Scientist: The target is putidaredoxin: MGMNTYKIHVTNPDGTRTSLDALEGWQVMEILRDYGLPVKAECGGACCCATCHVYVDADWLDKLPPIGDEEECMLDSALAPKANSRLSCQIVMTPELDGLSLTIAPNGV

The starting minibinder is: SRLERIARRIIRENEDEFIELIEQGRPRELIRIIKRRLRRQLRRSEQKHLHELLIIVVRLILEIFRRRRRRQ

A model of the two together, with the target as the first chain:
């Protein structure tokens, strides 16, 4: 049906951890914003900025689609990039990602 | 509660449109419309509940859809 909900576990910049219910088919960036978490998302998910930058926990990296060239390019301009950096606007919630764990990265605060 | 009243109003005012979008296989458009209408009715202090309320409205409209299908 495509309207199921799944869990995302988010570590905030201050270290606190929050579990969120997330609708299937939505960008993780949109979900984080809708919950009022500190993701600036200046470009609204158009992959032309790095303000939706997150760190994806190691257990989950292999479950994500491969990083595309455009995302890699944008991550080069992100604050504090890491090997597990992704743009949350490029991660779409699917059943395979139920329980996804990530940390909100610095975004110009 | 105020959030419950908003959810019930959104359903009451838009039920036929929402059901039609489900029947047409357009669930992403349905959810986008619900989100937009919720955002317009929520106070600034309530916007942090947007995704939770969206989930509630989606579950309610799906139940209405299932009941209509059983009657046919």
């Amino acid at each position: 049906m495509g309207m199921n909900t799944y869990k995302i576990h988010v570590t905030n910049p201050d270290g606190t951890r929050t579990s969120l219910d997330a609708l299937e088919g939505w960008q993780v960036m949109e979900i984080l914003r809708d919950y009022g978490l500190p993701v600036k998302a200046e470009c609204g998910g158009a992959c032309c900025c790095a303000t939706c930058h997150v760190y994806v926990d190691a257990d989950w990296l292999d479950k994500l689609p491969p990083i595309g060239d455009e995302e890699e390019c944008m991550l080069d301009s992100a604050l504090a990039p890491k090997a597990n950096s992704r743009l949350s606007c490029q991660i779409v919630m699917t059943p395979e990602l139920d329980g996804l764990s990530l940390t909100i990265a610095p975004n110009g605060v | 509660s105020r959030l419950e009243r908003i959810a019930r109003r959104i359903i009451r005012e838009n039920e036929d449109e929402f059901i039609e979008l489900i029947e047409q296989g357009r669930p992403r458009e349905l959810i986008r419309i619900i989100k937009r209408r919720l955002r317009r009715q929520l106070r600034r202090s309530e916007q942090k509940h947007l995704h939770e309320l969206l989930i509630i409205v989606v579950r309610l409209i799906l139940e209405i859809f299932r009941r209509r299908r059983r009657r046919q």

All structures and binding outcomes here come from computed models of the complex, not from measurement.

Is predicted binding preserved with the binder swaps Q47R and L62Q?

Colleague: Preserved and improved. The starting binder has no reliable placement on the target. Now, on its third helix, R47 grazes the target's D34 and Q62 rests against the target's M3. Arginine may suit that acidic neighbor, but neither swap can be credited alone. This becomes the working design.

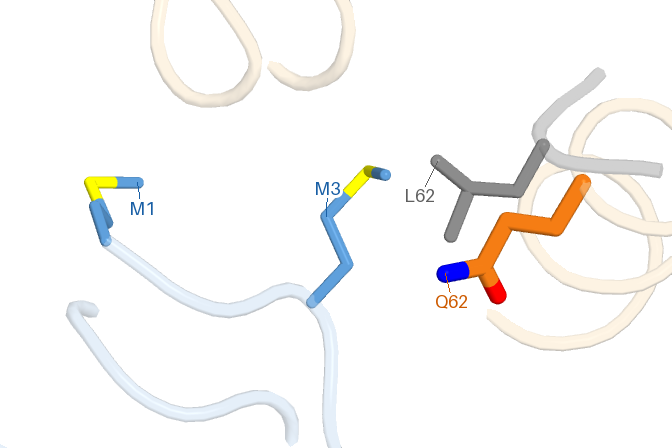
L62Q near target M1 and M3, with the old side chain gray, the new one orange and target residues blue. Throughout, dashed lines are the polar contacts of just the one model drawn; the text counts only contacts that most of the models share.

Scientist: Verdict on E52D?

Colleague: Strongly detrimental, by the prediction. E52, on the third helix, lies against the target's Y35, and with aspartate the binder no longer docks convincingly. Aspartate holds its charge closer to the backbone and favors helices less, either of which could be responsible.

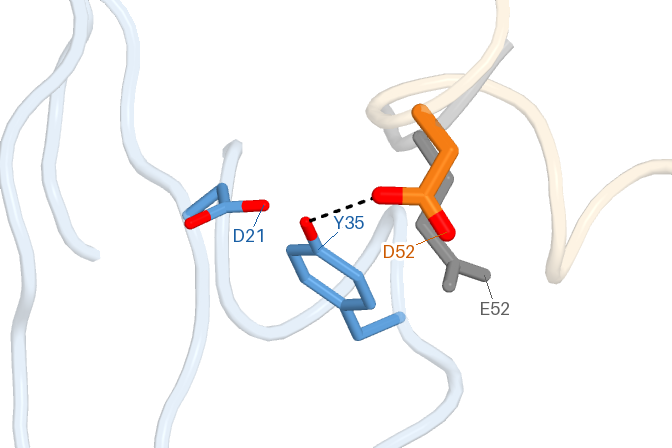
E52D with target D21 and Y35.

Scientist: Is H51W a neutral change as far as binding goes?

Colleague: No, it's predicted to be very harmful. The binder's H51 hydrogen-bonds to the backbone of target L23 and nestles among the target's L23, I31, D34 and Y35. With tryptophan, no dependable binding mode remains. The larger ring probably can't fit there and keep that bond.

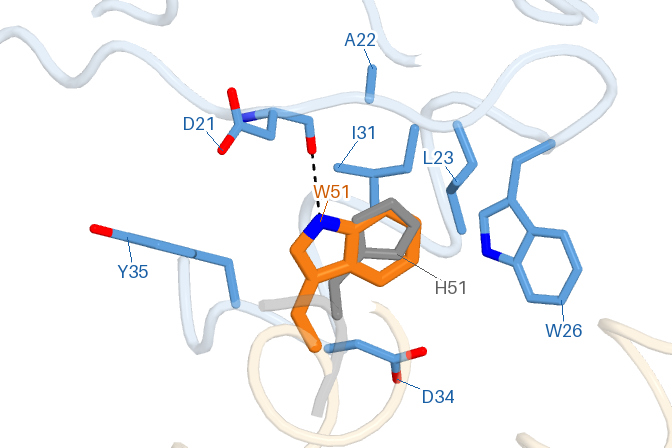
H51W among target L23, W26, I31, D34 and Y35.

Scientist: What's the effect of R47M with L54I?

Colleague: Negative, and heavily so in the model. R47 only brushes target D34, while L54, farther along the same helix, presses on target L23. After the swaps, the binder's placement is uncertain. Losing the charge or branching the side chain nearer the backbone might matter, but this design can't separate them.

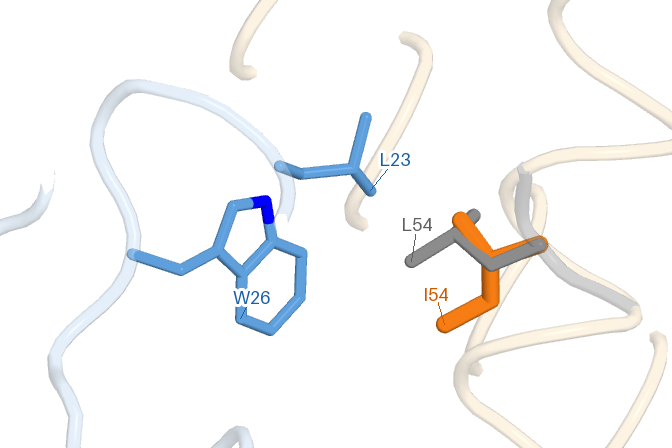
L54I beside target L23 and W26.

Scientist: How's binding affected by P27Y?

Colleague: Positively, the prediction says. Position 27, on the binder's second helix, meets target M3 with either residue, and the binder's L30 now joins it. An aromatic ring is a good partner for methionine, and removing proline may also let the helix settle differently. The working design takes Y27.

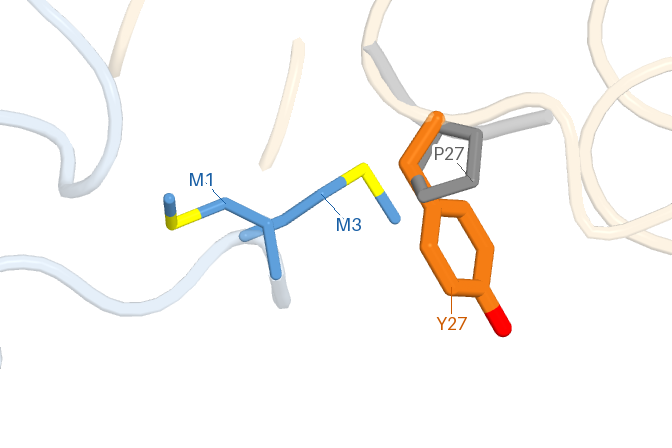
P27Y near target M1 and M3.

Scientist: Is binding preserved in the E52A variant?

Colleague: Preserved and improved, as modelled. Alanine only skims target Y35, where glutamate leaned on it, so that contact seems dispensable. Taken with E52D, this suggests the position prefers a small, uncharged helix former to an acid. A52 is carried forward.

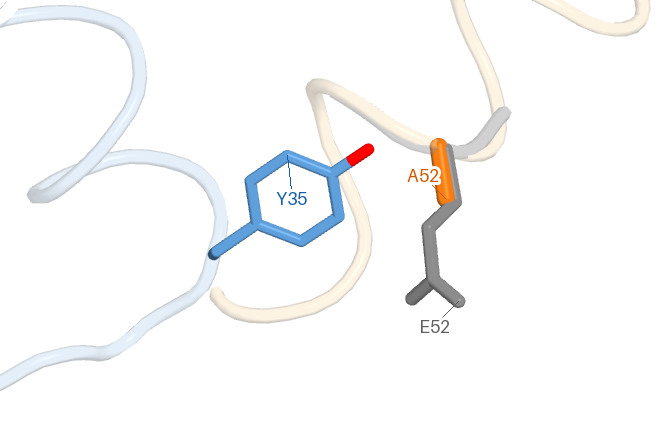
E52A beside target Y35.

Scientist: Verdict on K48S with L53A?

Colleague: Predicted to be severely detrimental. Binder position 48 stays in light contact with target D34, Y35 and G36, and position 53 has no consistent target contact either way. But the binder's H51 loses a backbone-to-backbone hydrogen bond with target D34. The third helix may shift, though either swap could be the cause.

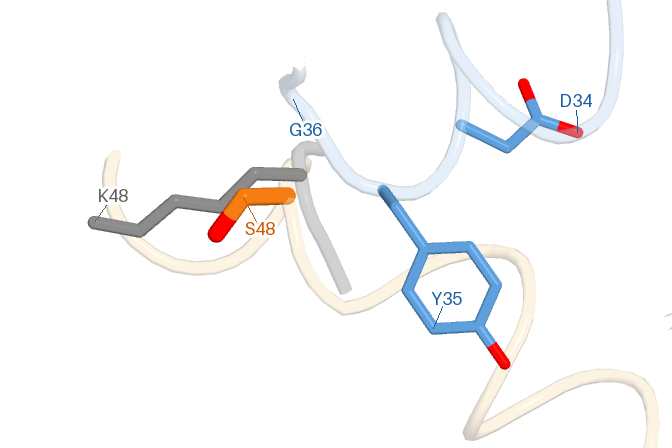
K48S near target D34, Y35 and G36.

Scientist: Is I31R with H51W a neutral change?

Colleague: No, predicted binding falls sharply. The binder's I31, on its second helix, sits against target M3 and W26, and H51 bonds to the backbone at target L23 and D34. The variant has no credible docked arrangement. H51W was already damaging alone, so this says little about arginine at 31.

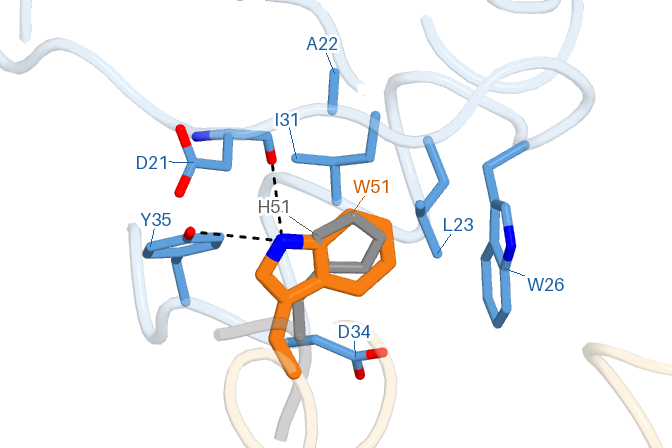
H51W amid target L23, W26, I31, D34 and Y35.

Scientist: What's the effect of I22A with I55A?

Colleague: Negative, by a wide computed margin. I22, on the binder's first helix, just reaches target M3, whereas I55, on the third, covers the target's strand residues T5, D21 and L23. With both trimmed, the model can't place the binder with confidence. I suspect the lost hydrophobic bulk at 55, but that swap isn't isolated.

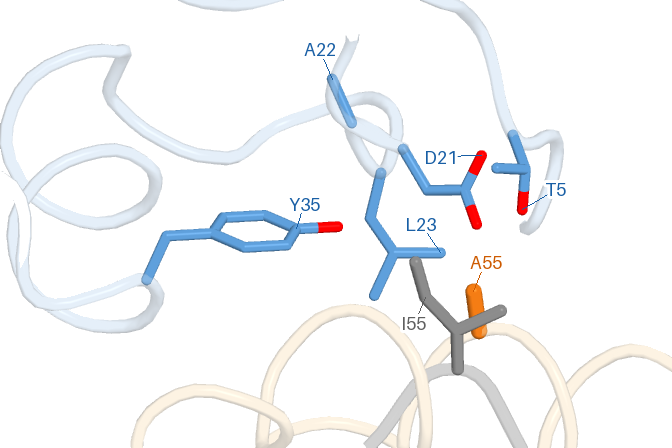
I55A facing target T5, D21 and L23.

Scientist: How's binding affected by K48Y?

Colleague: Negatively, in the prediction. Tyrosine grazes target D34, Y35 and G36 just as lysine does. However, the binder's L50 and H51 both lose their backbone hydrogen bonds to D34, and H51 stops resting against it. The large ring may nudge this end of the helix out of position.

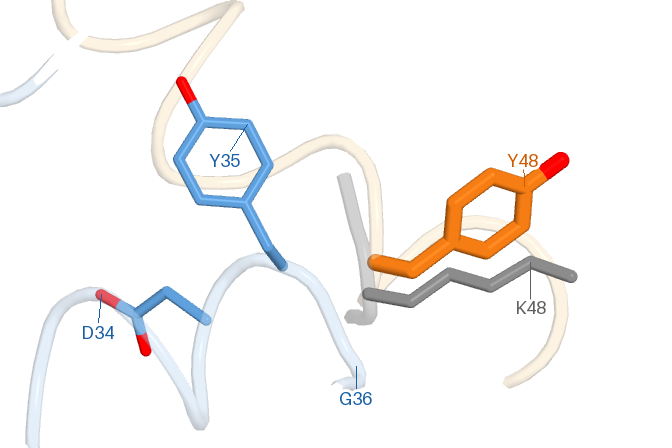
K48Y next to target D34, Y35 and G36.

Scientist: Is binding preserved in the L54V variant?

Colleague: No, it's predicted to be greatly reduced. Valine still meets target L23 and adds target W26. The binder's L50 also reaches W26, and its R28 forms a salt bridge with target E24, but its I31 comes away from M3 and W26. I infer that the shorter, beta-branched side chain reseats the binder unfavorably, despite the new contacts. That would fit the design containing L54I too.

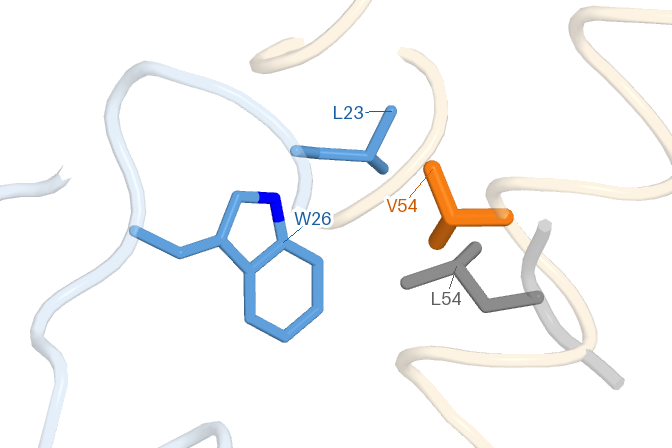
L54V against target L23 and W26.

Scientist: Verdict on Y27F?

Colleague: Neutral, as computed. Phenylalanine lies against target M3 as tyrosine does, so the hydroxyl appears unimportant. The working design keeps Y27.

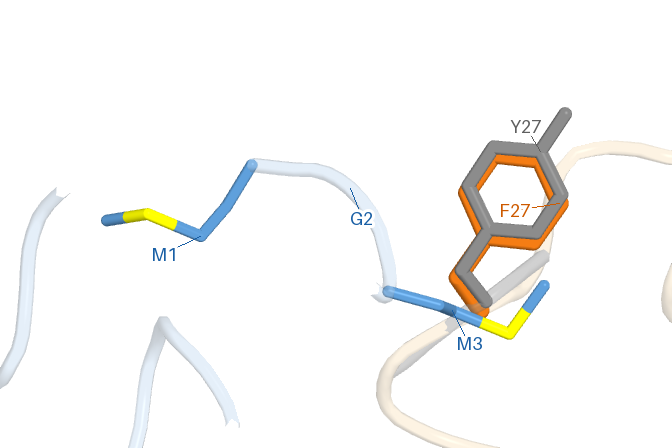
Y27F by target M1, G2 and M3.

Scientist: Is K48F a neutral change?

Colleague: No, it's predicted to be detrimental. The light contacts with target D34, Y35 and G36 persist, but the backbone bond from binder H51 to D34 disappears again. Relieving a like-charge encounter between binder K35 and target R33 doesn't compensate. Since tyrosine also hurts, the six-membered ring is a likelier problem than the hydroxyl.

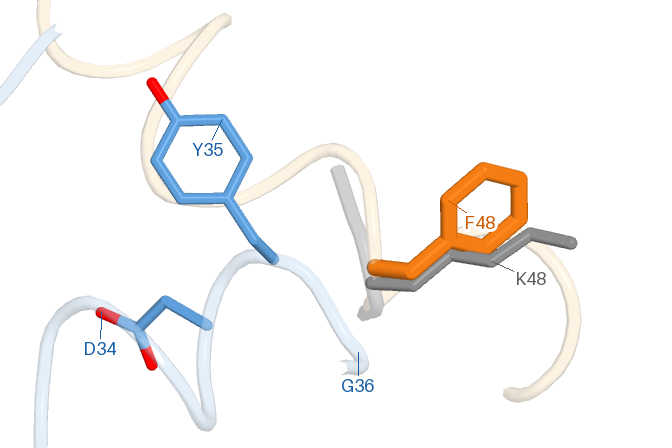
K48F alongside target D34, Y35 and G36.

Scientist: What's the effect of I31Q?

Colleague: Positive, and the predicted gain is large. Glutamine keeps isoleucine's contacts with target M3 and W26 and adds a hydrogen bond to W26. The binder's H51 and L54 also close in on W26, while H51 gives up its packing against target L23. An amide can both lie along tryptophan and bond with it, which plausibly anchors the binder around that ring. Q31 joins the working design.

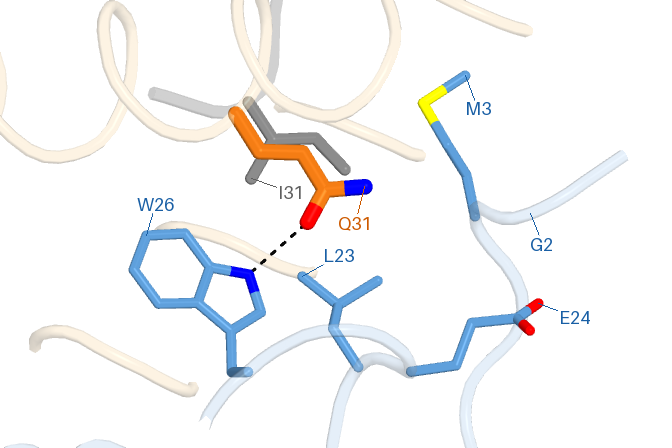
I31Q with target M3, L23, E24 and W26.

Scientist: How's binding affected by K35E?

Colleague: It isn't, really, according to the model. K35, on the binder's second helix, touches target W26 and forms a salt bridge with D34, but sits near the positive R33. Glutamate keeps the W26 contact and faces a like charge in D34 instead. Meanwhile, binder R32 gains W26 and a salt bridge to target E30, and binder R39 comes close to R33. On this patch of mixed charge, the gains and losses seem to cancel. K35 stays.

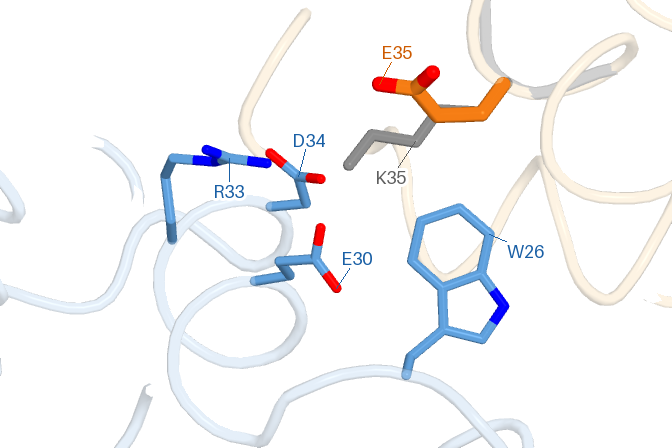
K35E near target W26, E30, R33 and D34.

Scientist: Is binding preserved in the K48H variant?

Colleague: Yes, essentially preserved in the prediction. Histidine brushes the same target residues, D34, Y35 and G36, and binder R28 picks up target M1. This time the backbone bonds to D34 survive, perhaps because the ring is smaller and more polar than tyrosine's or phenylalanine's. The working design retains K48.

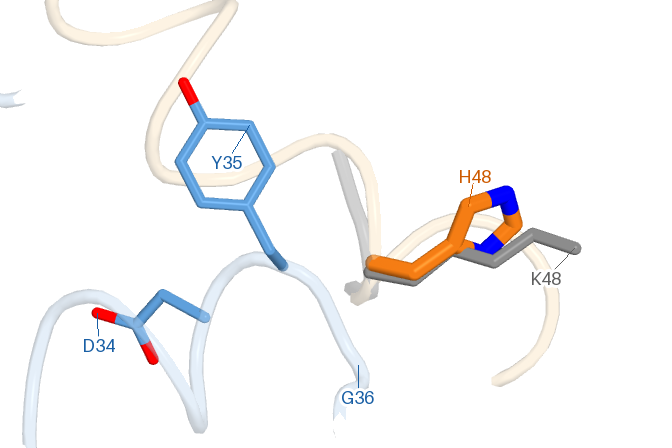
K48H close to target D34, Y35 and G36.

Scientist: Which design comes out best overall?

Colleague: The one with P27Y, I31Q, Q47R, E52A and L62Q. Its predicted binding is far better than the starting binder's, and its interface is modelled with confidence. The sequence is: SRLERIARRIIRENEDEFIELIEQGRYRELQRIIKRRLRRQLRRSERKHLHALLIIVVRLIQEIFRRRRRRQ

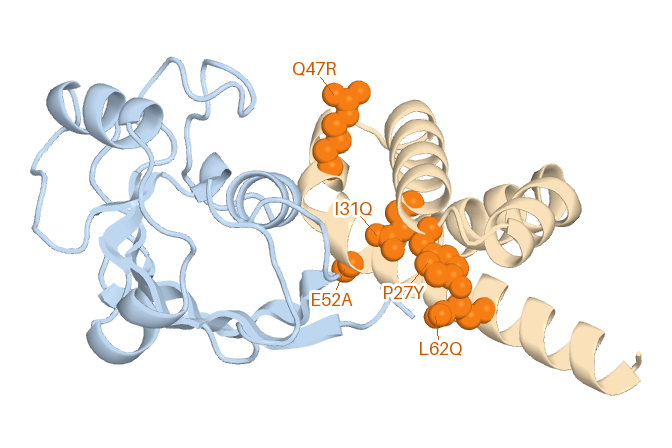
The final complex, with the target pale blue, the binder pale orange and side chains that differ from the start as orange spheres.

Scientist: So what does this target want from a binder?

Colleague: The predictions favor second and third helices that together cover the target's M3, L23 and W26 and hydrogen-bond to its backbone. On the second helix, they favor tyrosine or phenylalanine at 27 against M3, supported by L30, and glutamine at 31 to bond with W26. Position 35 accepts either charge.

On the third helix, they favor histidine at 51, bonded to the target backbone at L23 and D34, leucine at 54, and small, uncharged alanine at 52. I55 and V58 supply hydrophobic cover for target L23, while R59 bonds to target T5 and Q62 meets M3, though none of these is tested alone. Position 48 does best with lysine or histidine.

The swaps predicted to be worth avoiding are tryptophan at 51, aspartate at 52, valine and possibly isoleucine at 54, and tyrosine or phenylalanine at 48. Even at a position that hardly meets the target, the predictions favor side chains that leave the backbone bonds from binder L50 and H51 to target D34 intact.